Swapping residues in an antibody against a CMP/dCMP-type deaminase

The target is a CMP/dCMP-type deaminase domain-containing protein from Actinomycetota.

Target sequence: MSTAGRAPQRTDWDRYFLNLARETATRSNCVRRQHGSVIVKNRRIRSTGYNGPPSGHPHCSDGGCPRAQSETPSGWAYDACVAIHAEANAILYSSPEEREGATIYITGVPCFGCAKLIANSGIEEVVAEGETYGDWDRVYNFLLNSQVRVRLL

Starting antibody Fv, with each chain numbered sequentially: VH: EVQLVESGGALVQPGRSLRLSCAASGFTFEDANMHWVRQAPGKGLEWVSGIRVNGRTIGYADSVKGRFTISRDNAKNSLYLQVNSLRAEDTALYYCVKEGIYYDFLEKKEILDVYWGQGTLVTVSS VL: DIVMTQFPLSLPVTPGEPASISCRSSQSLHKRYWGNLLDWYLQKPGQSPQLLIYLASNRASGVPDRFSGSGSGTDFTLKISRVEAEDVGVYYCMQSLNGRTFGQGTRLEIK

Predicted complex (target, then binder):
Amino acid sequence: MSTAGRAPQRTDWDRYFLNLARETATRSNCVRRQHGSVIVKNRRIRSTGYNGPPSGHPHCSDGGCPRAQSETPSGWAYDACVAIHAEANAILYSSPEEREGATIYITGVPCFGCAKLIANSGIEEVVAEGETYGDWDRVYNFLLNSQVRVRLL
Amino acid sequence: EVQLVESGGALVQPGRSLRLSCAASGFTFEDANMHWVRQAPGKGLEWVSGIRVNGRTIGYADSVKGRFTISRDNAKNSLYLQVNSLRAEDTALYYCVKEGIYYDFLEKKEILDVYWGQGTLVTVSS
Amino acid sequence: DIVMTQFPLSLPVTPGEPASISCRSSQSLHKRYWGNLLDWYLQKPGQSPQLLIYLASNRASGVPDRFSGSGSGTDFTLKISRVEAEDVGVYYCMQSLNGRTFGQGTRLEIK
């Protein structure tokens, strides 16, 4: 009997979809941070998104983002940045039917504004990686109290 | 310390209305899900209504739909229940309930915290 | 509507003995990503209810180890390994899958 029956090592589903979110992030032109997101239902991608300015605005690398041109610490001056977050774009360009009961994978932890979008979107689970920030506990708990599961990998 | 103080309960005739209030303190009110639960004298517990942190997710028990309206005022740390077209079967002690789930990152588990007020008595009698 | 049925409705117990309370729902309480949305409450005489068990099997803060919850789907059990005098009161199960519904209550009394 041969040893040839050993199956190849396969990436688990969470790592697989986070890797796809990371690949999506490579399209971002943000000079501070590149983020990606994918919405998944029944093991199929339903939408993707990366952070970037609204359609028709200058890219961050072209001076279109005031935060990209400042030395403001990460997490500051959110209102000064014109870029739309990866998870917001993924939600925006998805249909309600495709995201109902879905999981959203994000290469960074969502801000409170994006958490509010997620809470009303029909998404039931967030899987994220990346650095947390000072108010993350409140955002995490807001999602839990909105019946959205949250897993950090 | 979490405190929930209900008020507005009274003795009223059938068909009348009341507005129940719950003044909250000792926690960030806007971060909590809130409920009204009632208990008729000598009877069990009955959930009446709930309102989540998003302010839009509202539920009612079938027995009160169309007659009762839950609301919250986060600026005043207050929960309300407008109770209209009262019936004898609405006679109960009405509890304000705070419900919150949080993740304990050190223990890596979800913790459910539930706090009940002392209740306000509504009596509906001819 | 989800109907919650408790057994027994009256439970006299000798101190130091175990006690078991059953709760059955008219439909499964399992929710994807959350598990079983079934909680247990105790209302001691003259007091507001207090949470004992949430999500079928997790003890709430400050609840003694003698209390345990188990079950899944439609059938759930609360067990007290050794009943103490302070355990007297009415026990309620509650579903939180769709709105909230309490069982009828089980009155636990010391013989």
């Amino acid at each position: 009997m041969s040893t040839a029956g050993r199956a190849p090592q396969r990436t688990d589903w969470d790592r697989y979809f986070l890797n796809l979110a990371r690949e999506t992030a490579t399209r971002s032109n943000c000079v501070r941070r590149q983020h990606g997101s994918v919405i998944v239902k029944n093991r199929r991608i339903r939408s993707t998104g990366y952070n970037g300015p609204p359609s028709g605005h200058p890219h961050c690398s072209d001076g279109g983002c005031p935060r990209a041109q400042s030395e403001t610490p990460s997490g500051w001056a959110y209102d000064a940045c014109v870029a739309i977050h990866a998870e917001a774009n993924a939600i925006l360009y998805s249909s309600p039917e495709e995201r109902e009961g879905a999981t959203i994978y994000i290469t960074g932890v969502p801000c409170f504004g994006c958490a509010k979008l997620i809470a009303n979107s029909g998404i039931e689970e967030v899987v994220a990686e990346g650095e947390t920030y000072g108010d993350w506990d409140r955002v995490y708990n807001f999602l839990l109290n909105s019946q959205v599961r949250v897993r950090l990998l | 310390e979490v405190q929930l103080v209900e008020s507005g309960g009274a003795l009223v005739q059938p068909g009348r209305s009341l507005r129940l209030s719950c003044a909250a303190s000792g926690f960030t009110f806007e971060d909590a899900n809130m409920h009204w639960v009632r208990q008729a004298p000598g009877k069990g517990l009955e959930w009446v209504s709930g309102i989540r942190v998003n302010g839009r997710t509202i539920g009612y028990a079938d027995s009160v739909k169309g007659r009762f309206t839950i609301s919250r005022d986060n600026a005043k740390n207050s929960l309300y229940l407008q109770v209209n077209s009262l019936r004898a079967e609405d006679t109960a002690l009405y509890y304000c309930v705070k419900e919150g789930i949080y993740y304990d990152f050190l223990e890596k588990k979800e913790i459910l915290d539930v706090y009940w007020g002392q209740g306000t008595l509504v009596t509906v009698s001819s | 509507d989800i109907v919650m049925t408790q057994f027994p409705l009256s439970l006299p117990v000798t101190p130091g003995e175990p006690a078991s309370i059953s709760c059955r729902s008219s439909q499964s309480l399992h929710k994807r990503y959350w598990g079983n949305l079934l909680d247990w409450y105790l209302q001691k005489p003259g007091q507001s209810p207090q949470l004992l068990i949430y999500l079928a099997s997790n003890r709430a803060s400050g609840v003694p180890d003698r209390f345990s919850g188990s079950g899944s789907g439609t059938d759930f059990t609360l067990k007290i390994s050794r009943v103490e005098a302070e355990d007297v009161g009415v026990y309620y199960c509650m579903q939180s899958l769709n709105g909230r519904t309490f069982g009828q209550g089980t009155r636990l009394e010391i013989k």

Every structure and binding outcome described here is a computational prediction, not a measurement.

Round 1 swaps heavy-chain E30Y and N54F, and with them the binder is predicted to grip the target worse. E30, in CDR-H1, forms a salt bridge with target R138, whereas the tyrosine hydrogen-bonds to that arginine and lies against it. In CDR-H2, N54 only grazes target N120, while the phenylalanine reaches target F142, and neighboring heavy-chain V53 loses touch with target N145. The new aromatic contacts may not repay the lost charge pair and packing. The starting design remains the running best.

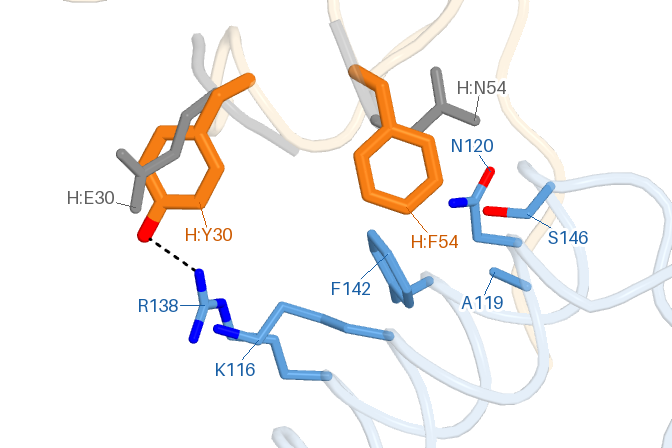
Heavy-chain N54F and E30Y near target N120, R138 and F142, with old side chains gray, new ones orange and target residues blue. These views use one predicted model apiece and draw its polar contacts as dashes; the description keeps to bonds found in a majority of the models.

Following heavy-chain E30W, R52H and I101A in round 2, the binder is expected to bind far more weakly. In the running best, E30 pairs with target R138, R52 of CDR-H2 hydrogen-bonds to target Q147, and I101 of CDR-H3 nestles against target L144 and N145. Tryptophan has no charge, histidine has less reach, and alanine offers little surface. Any of these could matter, but the variant cannot be placed reliably on the target, so its contacts are unknown.

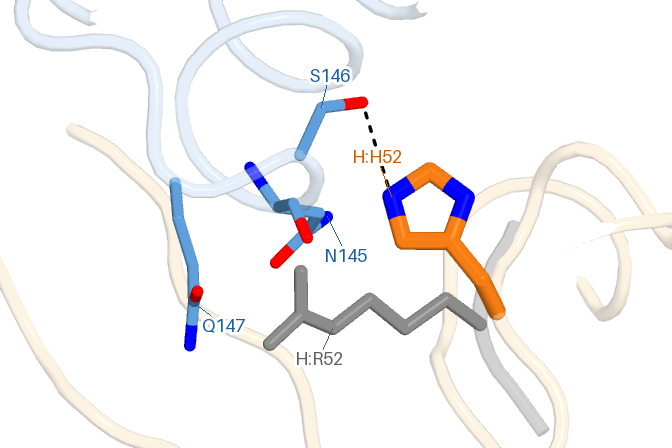
Heavy-chain R52H beside target N145, S146 and Q147.

Given heavy-chain N33L and G100T in round 3, the model would expect greatly diminished binding. N33, in CDR-H1, hydrogen-bonds to the backbone of target N145, which a leucine side chain cannot do. G100, in CDR-H3, brushes the same residue, and threonine adds a branched side chain there. Losing the bond is a plausible cause, though no trustworthy binding arrangement emerges to confirm it.

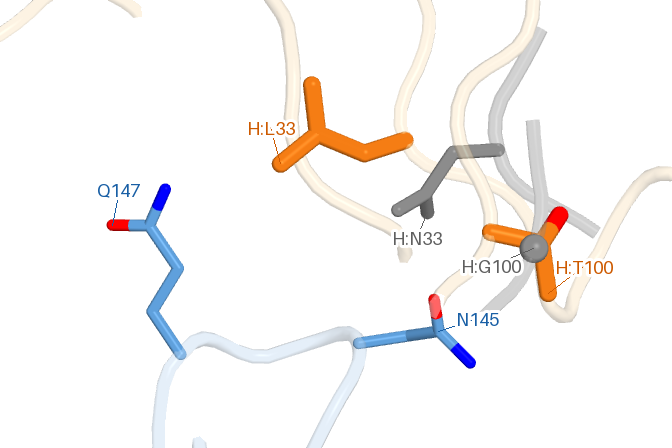
Heavy-chain N33L and G100T near target N145 and Q147.

Against the running best, round 4's heavy-chain D31E and Y103I sharply lower predicted affinity. D31, in CDR-H1, sits against target R138 and forms a salt bridge with it. Y103, in CDR-H3, rests on target Y140 while its backbone hydrogen-bonds to target N141. Glutamate keeps the charge but lengthens the side chain, and isoleucine removes the ring. Either could spoil the fit along this target helix, but the variant's placement is too uncertain to tell.

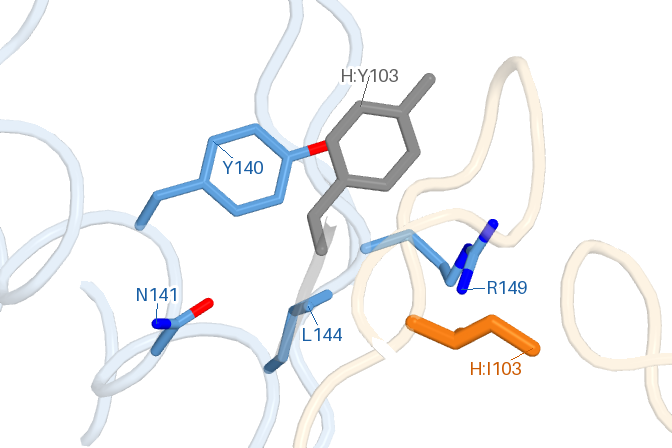
Heavy-chain Y103I near target Y140, N141 and L144, with the variant overlaid on the earlier design's pose.

For round 5's variant, heavy-chain E30S and V53Y with light-chain K31S, binding probably deteriorates severely. The serines give up E30's salt bridge to target R138 and the hydrogen bond from K31, in CDR-L1, to target Q147. V53 fits against target F142 and N145, where tyrosine may be too bulky. These are inferences from the old contacts, since the model finds no convincing way to seat the variant.

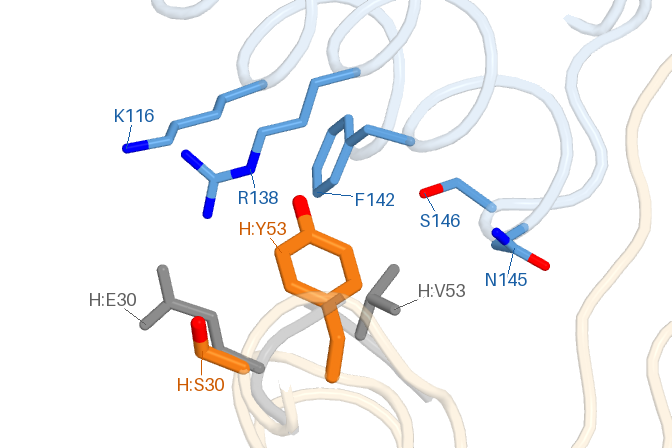
Heavy-chain V53Y and E30S near target R138, F142 and N145, with the variant superimposed on the earlier design's pose.

With heavy-chain Y102I and light-chain Y33G in round 6, the modelled grip is about the same. In CDR-H3, Y102 leans on target N141, which isoleucine hardly reaches. In CDR-L1, Y33 hydrogen-bonds to target T103 and covers target E124, E125 and R149, but glycine keeps only the backbone hydrogen bond to R149. Light-chain K31 and R32 also lose their polar contacts, while heavy-chain E110 gains packing against target L144. So much is shed without a clear penalty that neither tyrosine appears essential. The starting design stays the running best.

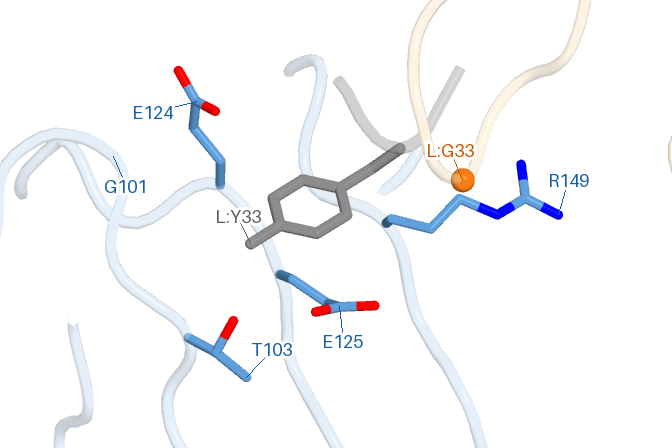
Light-chain Y33G near target T103, E124, E125 and R149.

Following round 7's heavy-chain E110I and light-chain Y33L and N98K, the binder is predicted to bind more strongly. E110, in CDR-H3, trades its salt bridge to target R149 for isoleucine packing against R149 and target L144. Light-chain L33 drops the hydrogen bond to target T103 but keeps the tyrosine's other contacts. Position 98, in CDR-L3, makes no lasting contact either way. Covering the greasy L144 may be worth more than a salt bridge that competes with water, though no swap is tested alone. All three enter the running best.

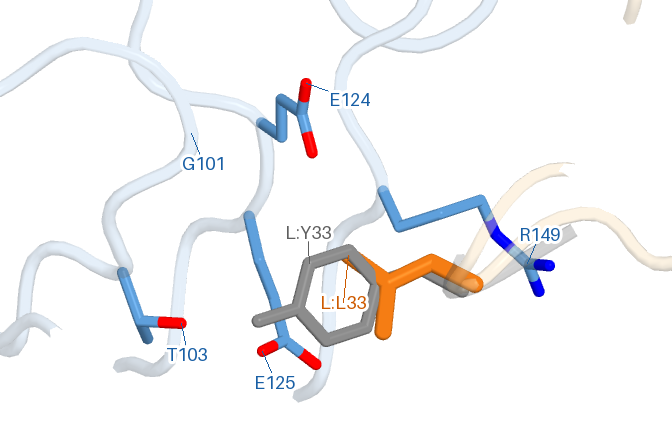
Light-chain Y33L beside target T103, E124, E125 and R149.

Given heavy-chain A32N and I101L in round 8, the model would expect improved binding. Position 32, in CDR-H1, has no steady hold on the target before or after. L101 touches target L144 and N145 and keeps the backbone hydrogen bond to N145, just as isoleucine does. Leucine's different branching might fit better, but the contacts do not explain the gain. Both swaps are carried forward.

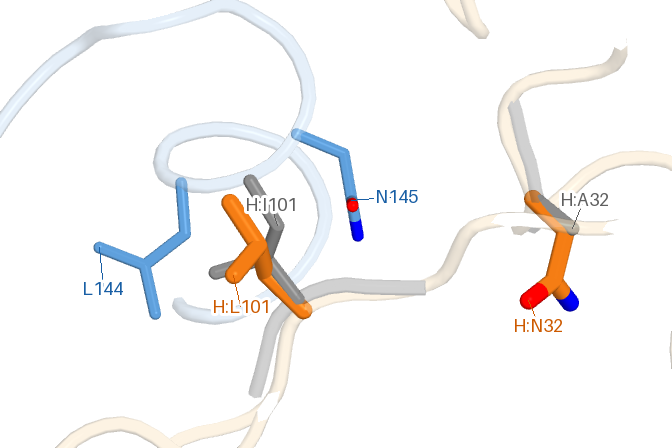
Heavy-chain I101L and A32N with target L144 and N145.

Relative to the running best, heavy-chain G55L and Y102T in round 9 raise predicted affinity. The smaller T102 still rests against target N141, and position 55, in CDR-H2, forms no stable contact as either residue. Its neighbors gain, however: heavy-chain R52 now hydrogen-bonds to the backbone of target N145, and heavy-chain R56 settles against target N120. This suggests that the loop sits differently, though either swap could be responsible. Both join the running best.

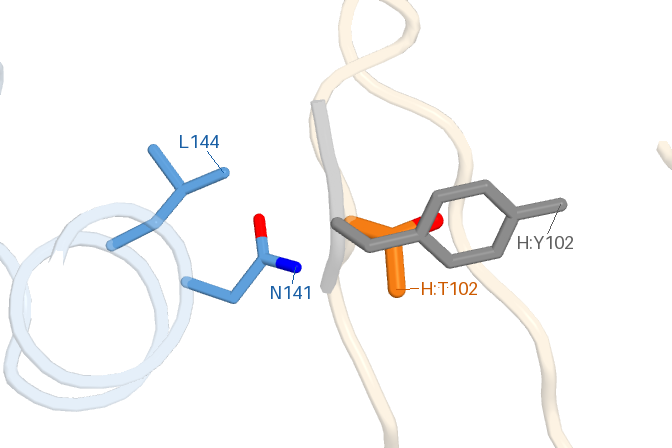
Heavy-chain Y102T near target N141 and L144.

For the round 10 variant, heavy-chain F105L with light-chain L33F, binding probably deteriorates. F105, in CDR-H3, lies across target D137 and Y140, and leucine fails to hold either. Light-chain F33 makes the same contacts as L33. The missing ring at heavy-chain 105 is therefore the likelier cause, perhaps because its broad face suits the target's tyrosine. Neither swap is kept.

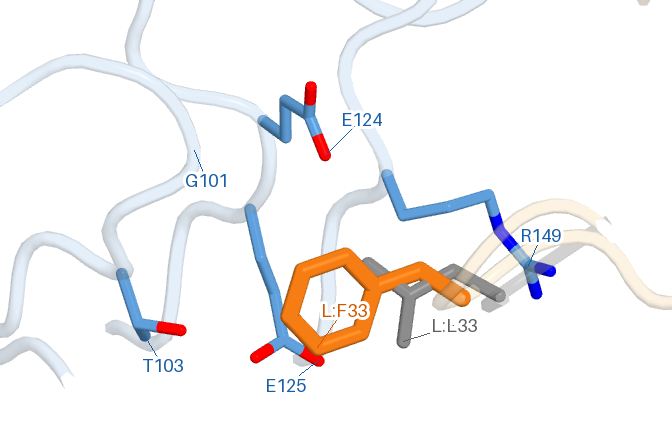
Light-chain L33F beside target E124, E125 and R149.

With heavy-chain G100N and light-chain R32K in round 11, the binder is computed to grip the target about the same. Like glycine, N100 only skims target N145. In CDR-L1, lysine preserves the arginine's salt bridge to target E124, suggesting that either positive side chain serves. The running best is unchanged.

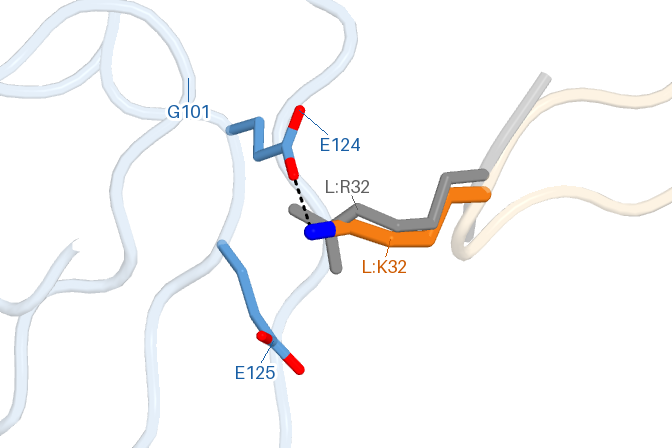
Light-chain R32K near target G101, E124 and E125.

Following heavy-chain R56E, F105L and I110N in round 12, the binder is expected to bind far more weakly. E56 still touches target N120, but with the opposite charge. L105 again loses target D137 and Y140. N110 stays against target L144, setting a polar amide on a hydrophobic side chain, and heavy-chain L101 loses its packing with target N145. The drop exceeds that of round 10, so the swaps at 56 or 110 may add to the cost of losing the ring. All three are discarded.

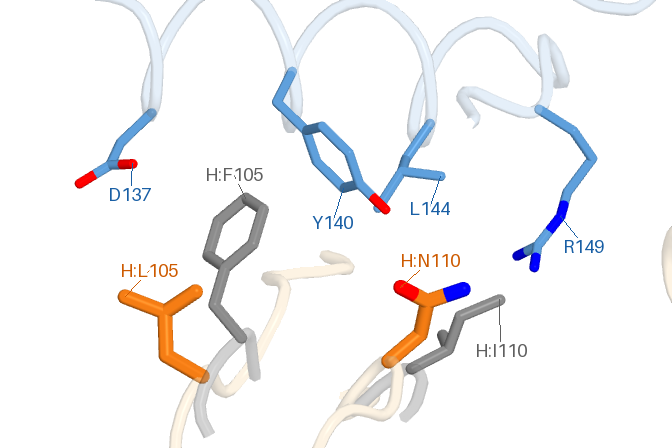
Heavy-chain I110N and F105L near target D137, Y140, L144 and R149.

Given heavy-chain L112K and light-chain N58D in round 13, the model would expect essentially unaltered binding. These positions, in CDR-H3 and CDR-L2, do not engage the target steadily with either side chain, which may be why the new charges matter little. Heavy-chain Y103 picks up contact with target L144, to no evident benefit. The running best stands.

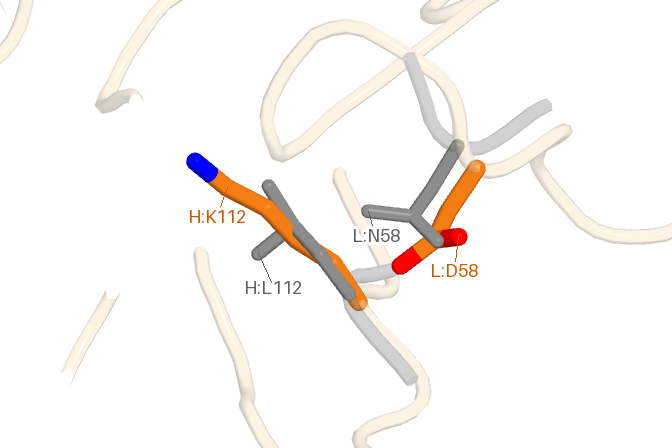
Heavy-chain L112K and light-chain N58D, with no target residue close enough to be drawn.

With the running best as the baseline, round 14's heavy-chain G100N and D113T leave predicted affinity about level. N100 again just brushes target N145, and position 113, also in CDR-H3, has no regular partner on the target before or after. Neither swap adds a contact, and neither is kept.

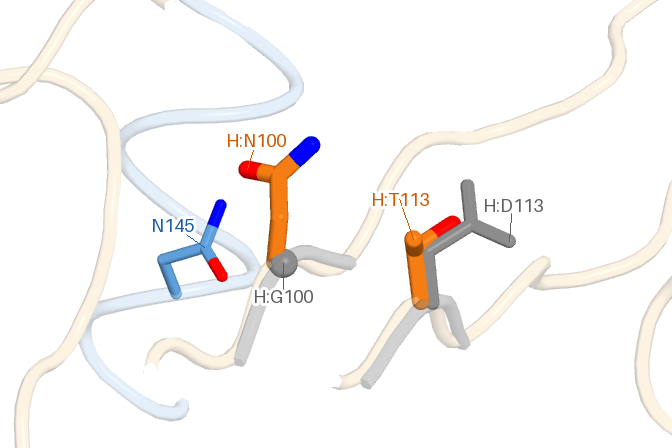
Heavy-chain G100N and D113T with target N145.

The best design overall comes from round 9, carrying heavy-chain A32N, G55L, I101L, Y102T and E110I and light-chain Y33L and N98K. It is predicted to bind far better than the start, with a confidently modelled interface.

Final sequence: VH: EVQLVESGGALVQPGRSLRLSCAASGFTFEDNNMHWVRQAPGKGLEWVSGIRVNLRTIGYADSVKGRFTISRDNAKNSLYLQVNSLRAEDTALYYCVKEGLTYDFLEKKIILDVYWGQGTLVTVSS VL: DIVMTQFPLSLPVTPGEPASISCRSSQSLHKRLWGNLLDWYLQKPGQSPQLLIYLASNRASGVPDRFSGSGSGTDFTLKISRVEAEDVGVYYCMQSLKGRTFGQGTRLEIK

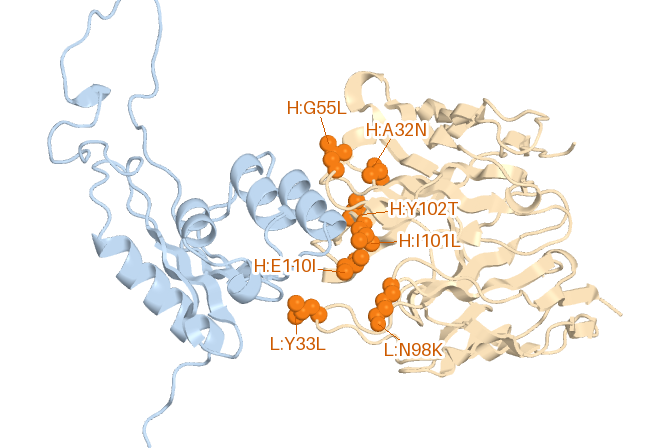
The whole final complex, with the target pale blue, the binder pale orange and side chains that differ from the start as orange spheres.

The predictions favor a binder that surrounds target L144 and N145 with two kinds of chemistry. Hydrophobic side chains cover L144: leucine at heavy-chain 101, isoleucine at heavy-chain 110 and tryptophan at light-chain 34. Heavy-chain N33 and R52 hydrogen-bond to the backbone of N145, while compact heavy-chain V53 fits between it and target F142. Nearby, heavy-chain N54 and R56 meet target N120.

Around this core, the favored design keeps acids at heavy-chain 30 and 31 for target R138, rings at heavy-chain 103 and 105 for target Y140, and arginine or lysine at light-chain 32 for target E124. Large rings seem unnecessary at heavy-chain 102 and at light-chain 33, whose backbone bond to target R149 survives every side chain tried.

The predictions argue against removing the acid at heavy-chain 30, replacing the rings facing target Y140, giving up heavy-chain N33's hydrogen bond, or putting asparagine against target L144. Each of these swaps comes bundled with others, so its individual cost remains an inference.